A binder for this CoA-binding domain-containing protein faces a mixed chemical problem. The site sets acidic and basic side chains, many of them on loops, beside small nonpolar patches, and any polar group the binder covers needs compensation for the water it loses.

The target sequence is: MRTITQILRDSKIIAIVGMSNKEDRASNEVGAYLQHNGYRILPVNPSYAGQTIHGETVYASLQEAADAIAGSGQRIDIVDCFRKSEDIGPIARDAIAVRASCLWMQLDIENQAAADLARAAGLDVVMNHCIKIEHRSLEG

The starting design, a 63-residue helical minibinder, is: MKVKNMSEEELRKLIEEYLEREQAEYVSPRAYEVYKEMLVEGFLRRIRRNPEKYRKKLEDYFF

Co-folded model of the target and the binder:
């Protein structure tokens, strides 16, 4: 498994599952931060599908997000989850199905069964970490 | 308006109160306490980039 530093330095495309369209929500701020730092973000939230957040189309599902970039030979590097711990299982299966490289669970989100499933399929797994906080640690 | 002339320290306190009133729902209390500083910094950054819009947002909300 790669370290958090390696994951962040190797990645280009990050899907954000559960991203809010409200500027004052953590998922939105994290998305803005990642985009400002050179990552392409793909918002995934069925409640906001078809809207635009930070200039990116919101997809109804992880599969739709993956399909949108597949024509250019790209794939999702990190699946960044802003969902309750008990809701991660289906997201992990979707991340495996789209051949993502990393399943990332934000602060206070942990699902050991989902982590085990994703790791067995070859994904790196990060639990209970804010991707913005970890990225800021790279810069200083 | 009262928000126009607030110092950064005064703004941070007002933004914290705004966020607490608006942010009742989506994360654990422990996670929210960690995210709160990020959200305050984000709001301050938005104020610096567009003071008319975001100081007015606070002014309209509180006053």

All structures and binding outcomes here are computer predictions rather than measurements. Each step makes one replacement in the current lead, the best design so far.

The first step, M38E, changes a methionine in the binder's second helix that rests against the target's Ala26, Glu29, Val30 and Lys132. The variant's predicted affinity decreases. No reliable bound structure emerges, but a carboxylate probably suits neither the nonpolar neighbors nor Glu29.

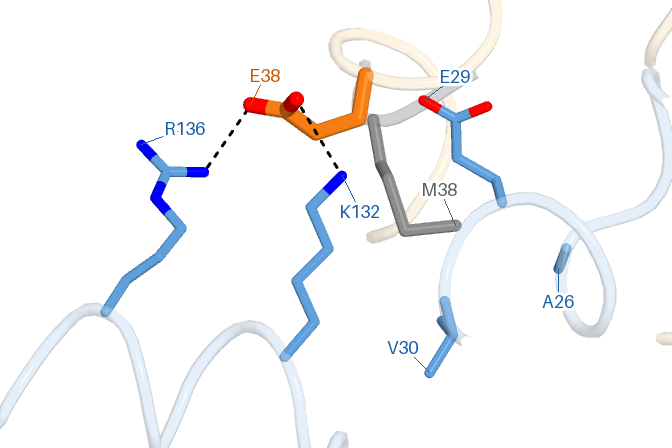
M38E beside target Ala26, Glu29, Val30 and Lys132, with the old side chain gray, the new one orange and target residues blue. Throughout, dashed lines are the polar contacts of just the one model drawn; only those that persist from model to model count as bonds in the text.

Y54N replaces a third-helix tyrosine that touches and hydrogen-bonds to the target's Glu23. The binder bearing it is expected to stick less well than the current lead. Its placement is uncertain, though asparagine may be too short to reach Glu23.

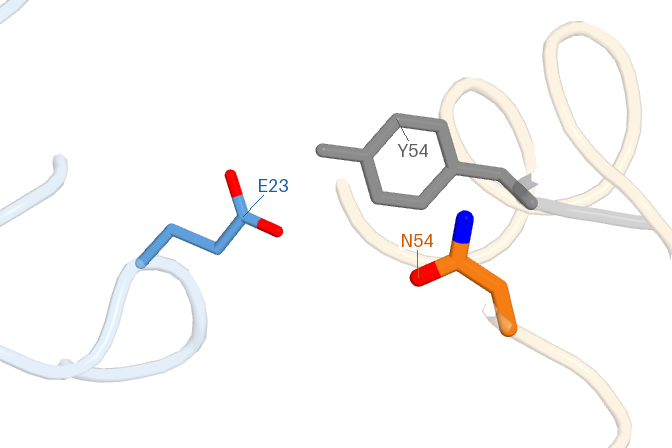
Y54N beside target Glu23.

In the second helix, R45E reverses the charge of an arginine that forms a salt bridge with the target's Glu29. In silico, affinity declines. The new contacts are unresolved, but an attraction has presumably become a repulsion.

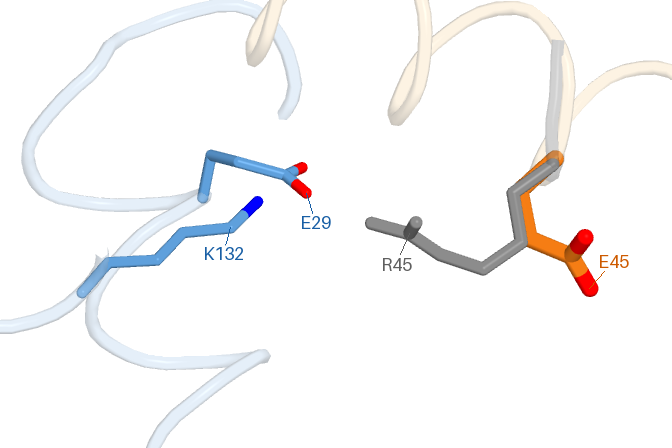
R45E with target Glu29 and Lys132.

G42Y puts a ring on the same helix, where glycine only grazes the target's Glu29. The predicted effect on binding is strongly unfavorable. The variant has no dependable pose, and a plausible reason is that the helix lies too close to the target to fit tyrosine.

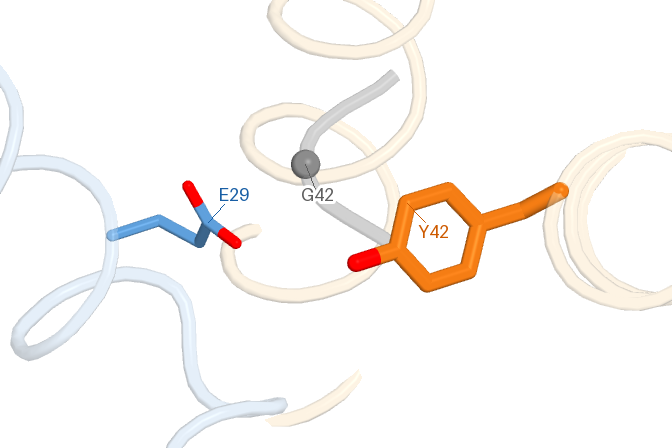
G42Y laid onto the earlier design's pose, near target Glu29.

One turn along, R46Q removes an arginine that leans on the target's Glu23 and pairs with its Glu29. As a result, computed affinity is lost. The geometry is in doubt, but a neutral amide cannot form a salt bridge, which likely matters among these acids.

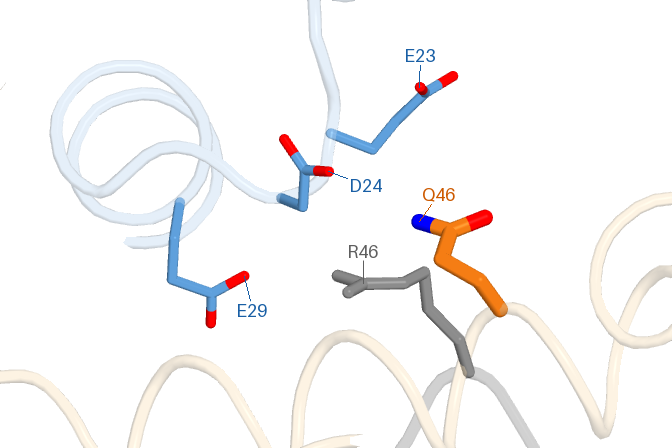
R46Q with target Glu23, Asp24 and Glu29.

S28K alters the loop between the binder's first two helices, where serine touches and hydrogen-bonds to the target's Asp108. Predicted affinity is roughly maintained, and the current lead stays. Lysine keeps the contact without the hydrogen bond, while the binder's Ala31 gains contact and a backbone hydrogen bond with Asp108, and its Glu22 comes close to the target's like-charged Asp24. These changes may cancel.

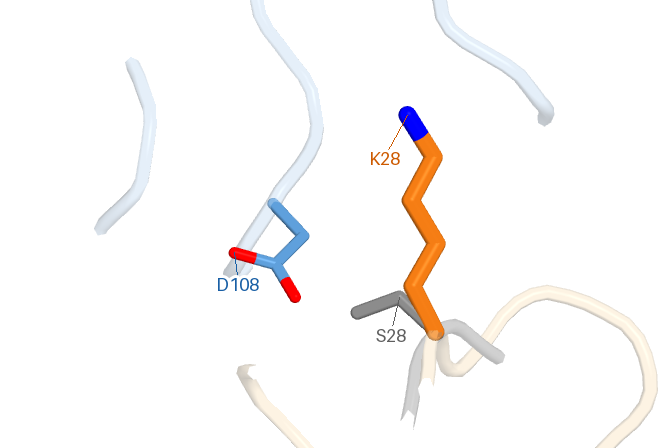
S28K beside target Asp108.

L39R replaces a second-helix leucine lying against the target's Arg25 and Glu29. This binder is predicted to hold on far more weakly than the current lead. It cannot be placed with confidence, perhaps because a long, charged side chain does not fit the leucine's space.

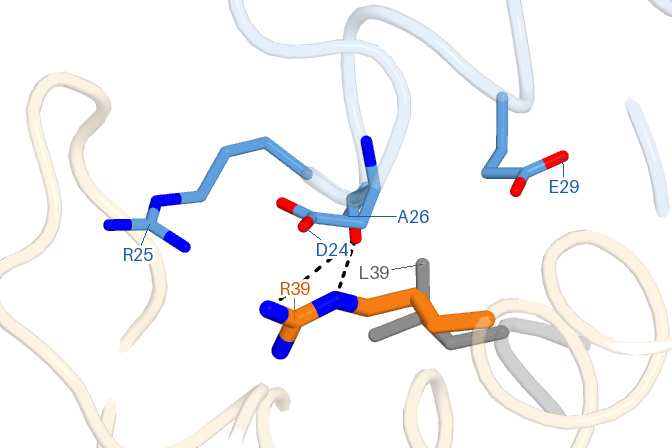
L39R with target Asp24, Arg25, Ala26 and Glu29.

F43H changes a phenylalanine on that helix that just brushes the target's Glu29. Modelled affinity falls below that of the current lead. No trustworthy pose results, and so slight an original contact does not explain the loss.

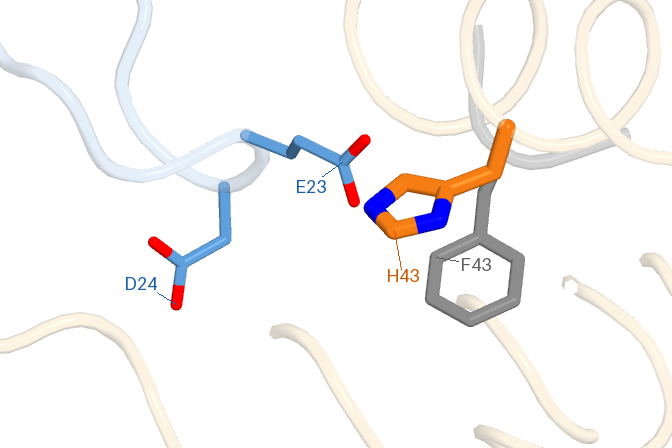
F43H near target Glu23 and Asp24.

In the first helix, Y26E replaces a tyrosine resting on the target's Arg25. The computed verdict on binding is favorable, and the variant becomes the current lead. Glutamate still lies against Arg25, now with a salt bridge, and hydrogen-bonds to the target's Ser27. Elsewhere, the binder's Gln23 gains a hydrogen bond to the backbone of target Ala26, while its Phe43 touches target Asp24 and its Arg46 pairs with that acid. Matching Arg25's charge probably helps, as may these accompanying adjustments.

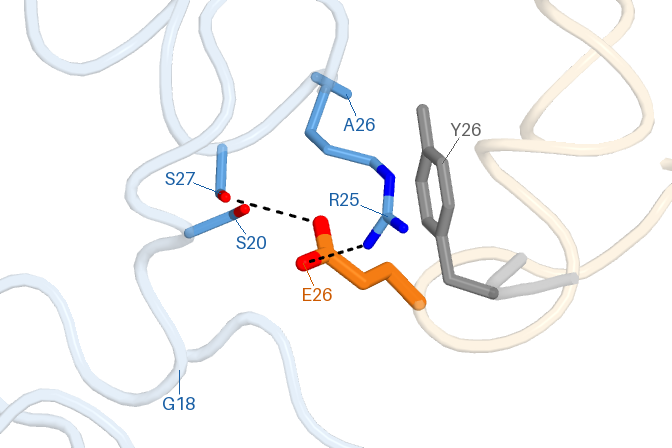
Y26E with target Ser20, Arg25, Ala26 and Ser27.

L39Y returns to the binder's Leu39, which in the current lead contacts the target's Ala26 and Glu29. With this replacement, much predicted affinity is lost. The bound arrangement is unclear, but tyrosine may be too bulky.

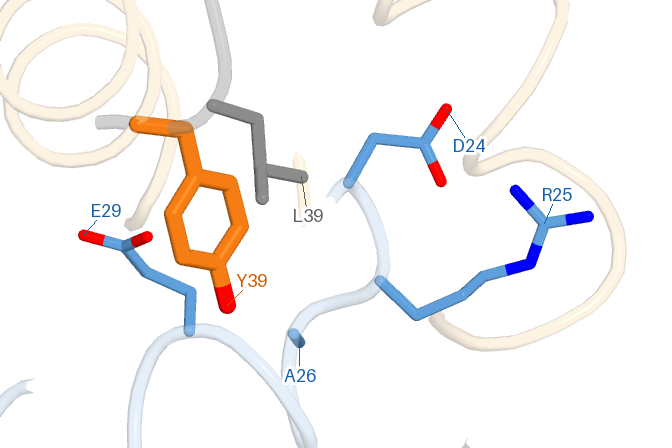
L39Y with target Asp24, Arg25, Ala26 and Glu29.

L39F offers the same two target neighbors a ring without the hydroxyl. The variant's computed affinity decreases sharply. Again there is no reliable pose, and the result suggests that tyrosine's hydroxyl is not the main trouble.

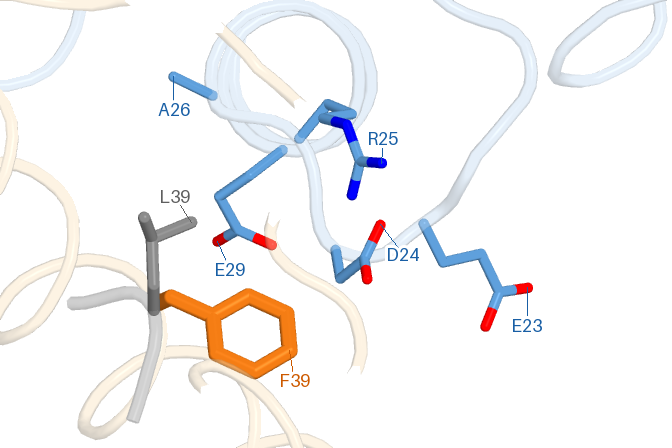
L39F with target Glu23, Asp24, Arg25, Ala26 and Glu29.

L39W exchanges that leucine, beside target Ala26 and Glu29, for the largest aromatic side chain. The binder is expected to stick far less well than the current lead. Its contacts cannot be assigned, but arginine and all three aromatics are larger than leucine, which points to limited room.

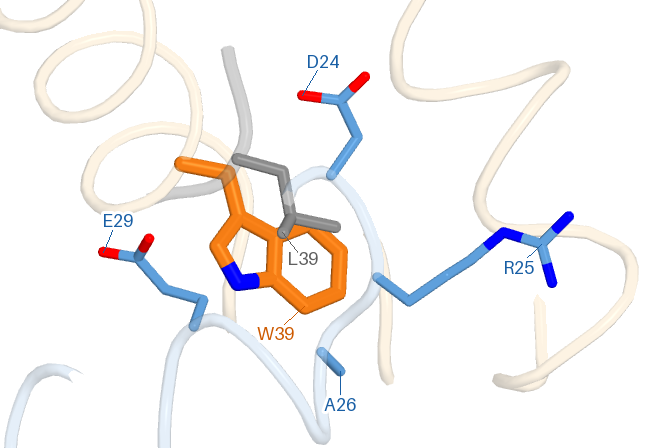
L39W with target Asp24, Arg25, Ala26 and Glu29.

E8K reverses a first-helix charge that has no lasting contact with the target. In silico, affinity improves, so E8K joins Y26E in the current lead. Lysine makes no steady contact either, and the binder's Glu26 loses its hydrogen bond to target Ser27. The contacts do not explain the gain, though a longer-range electrostatic effect is possible.

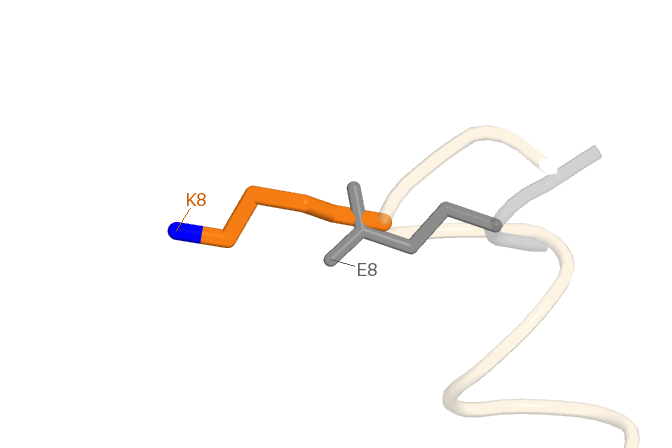
E8K, with no target residue close enough to be drawn.

Q23N shortens a first-helix amide that hydrogen-bonds to the backbone of the target's Asp24 and Ala26 and lies against its Arg25. The predicted effect on binding is strongly favorable, and the replacement is carried forward. Asparagine keeps these contacts, while the binder's Glu26 regains its bond to target Ser27 and adds hydrogen bonds to the backbone of Ala26 and Ser27. Removing one methylene may let the helix settle closer, seating the neighboring glutamate better.

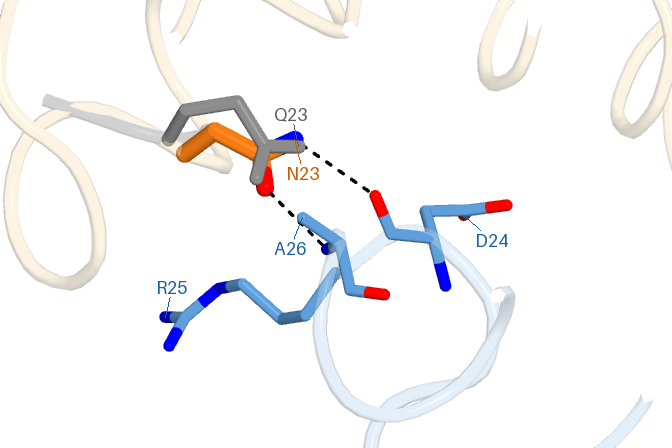
Q23N with target Asp24, Arg25 and Ala26.

Next door, E22W replaces a glutamate that engages the target's Arg25 through packing, a salt bridge and a backbone hydrogen bond. As a result, a large amount of modelled affinity is lost. Tryptophan keeps the backbone bond and spreads across the target's Lys22, Asp24 and Arg25, but the salt bridge is gone. Broader contact apparently cannot make up for the charge pair.

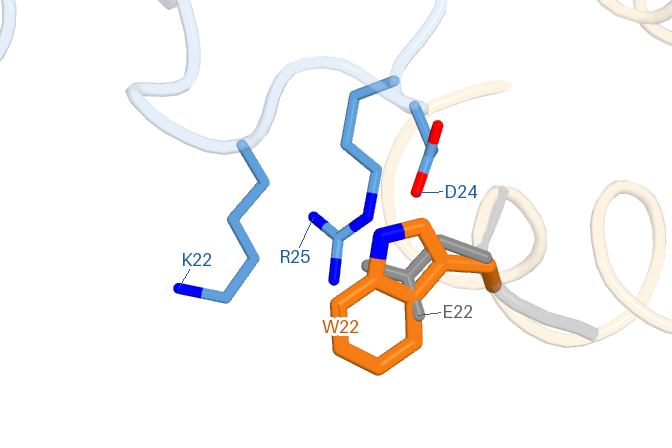
E22W with target Lys22, Asp24 and Arg25.

N23E puts an acid in place of the binder's Asn23, which bonds to the target backbone at Asp24 and Ala26 and touches Arg25. The variant's predicted affinity decreases greatly. Glutamate retains only the Arg25 contact, while the binder's Glu26 loses its bonds to the target backbone and its Glu22 no longer nestles against Arg25. Since the similarly sized glutamine does bond to the backbone from position 23, the likely cause is the added charge and the loss of the amide's hydrogen-bond donor.

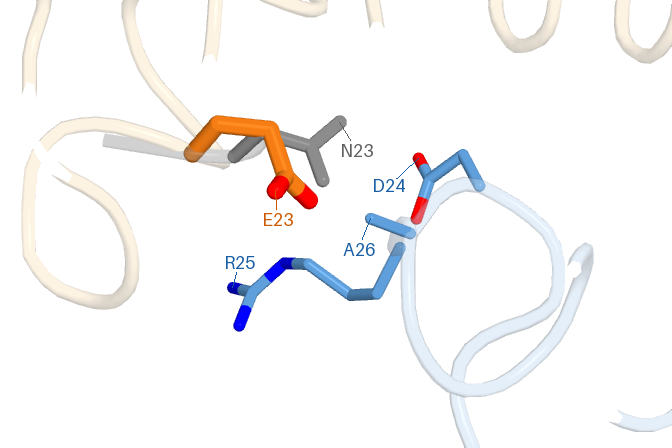
N23E with target Asp24, Arg25 and Ala26.

The best design overall carries E8K, Q23N and Y26E, and is predicted to bind far better than the start, with a confidently modelled interface.

Its sequence is: MKVKNMSKEELRKLIEEYLERENAEEVSPRAYEVYKEMLVEGFLRRIRRNPEKYRKKLEDYFF

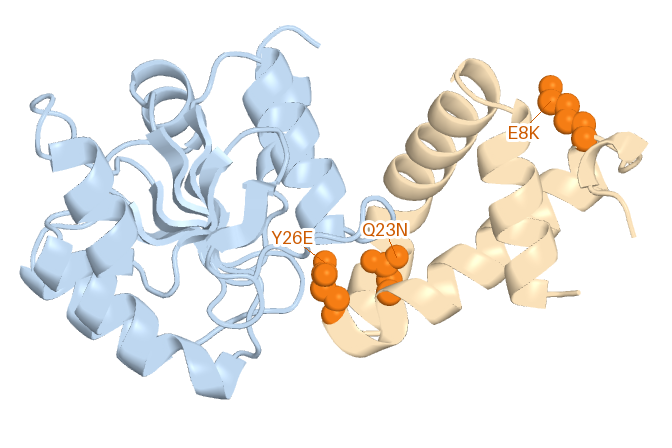
The whole final complex, with the target pale blue, the binder pale orange and the side chains that differ from the start as orange spheres.

For this target, the predictions favor a binder that matches both the charges and the backbone of the stretch from Glu23 to Glu29. On the binder's first helix, that means a short amide at position 23 for the target backbone, flanked by glutamates at 22 and 26 that pair with target Arg25. On the second, it means arginines at 45 and 46 facing target Glu29, a nonpolar side chain such as methionine at 38, leucine at 39, glycine at 42 and phenylalanine at 43. Tyrosine is preferred at 54, where it reaches target Glu23, and lysine at 8, away from the interface. The binder's Ala31, Val34 and Tyr35 cover target Leu107, and its Arg30 pairs with target Asp108, though no step tests these positions.

The predictions disfavor acids at binder positions 23, 38 and 45, added bulk at 39 and 42, and giving up the salt bridge at 22 for a large ring.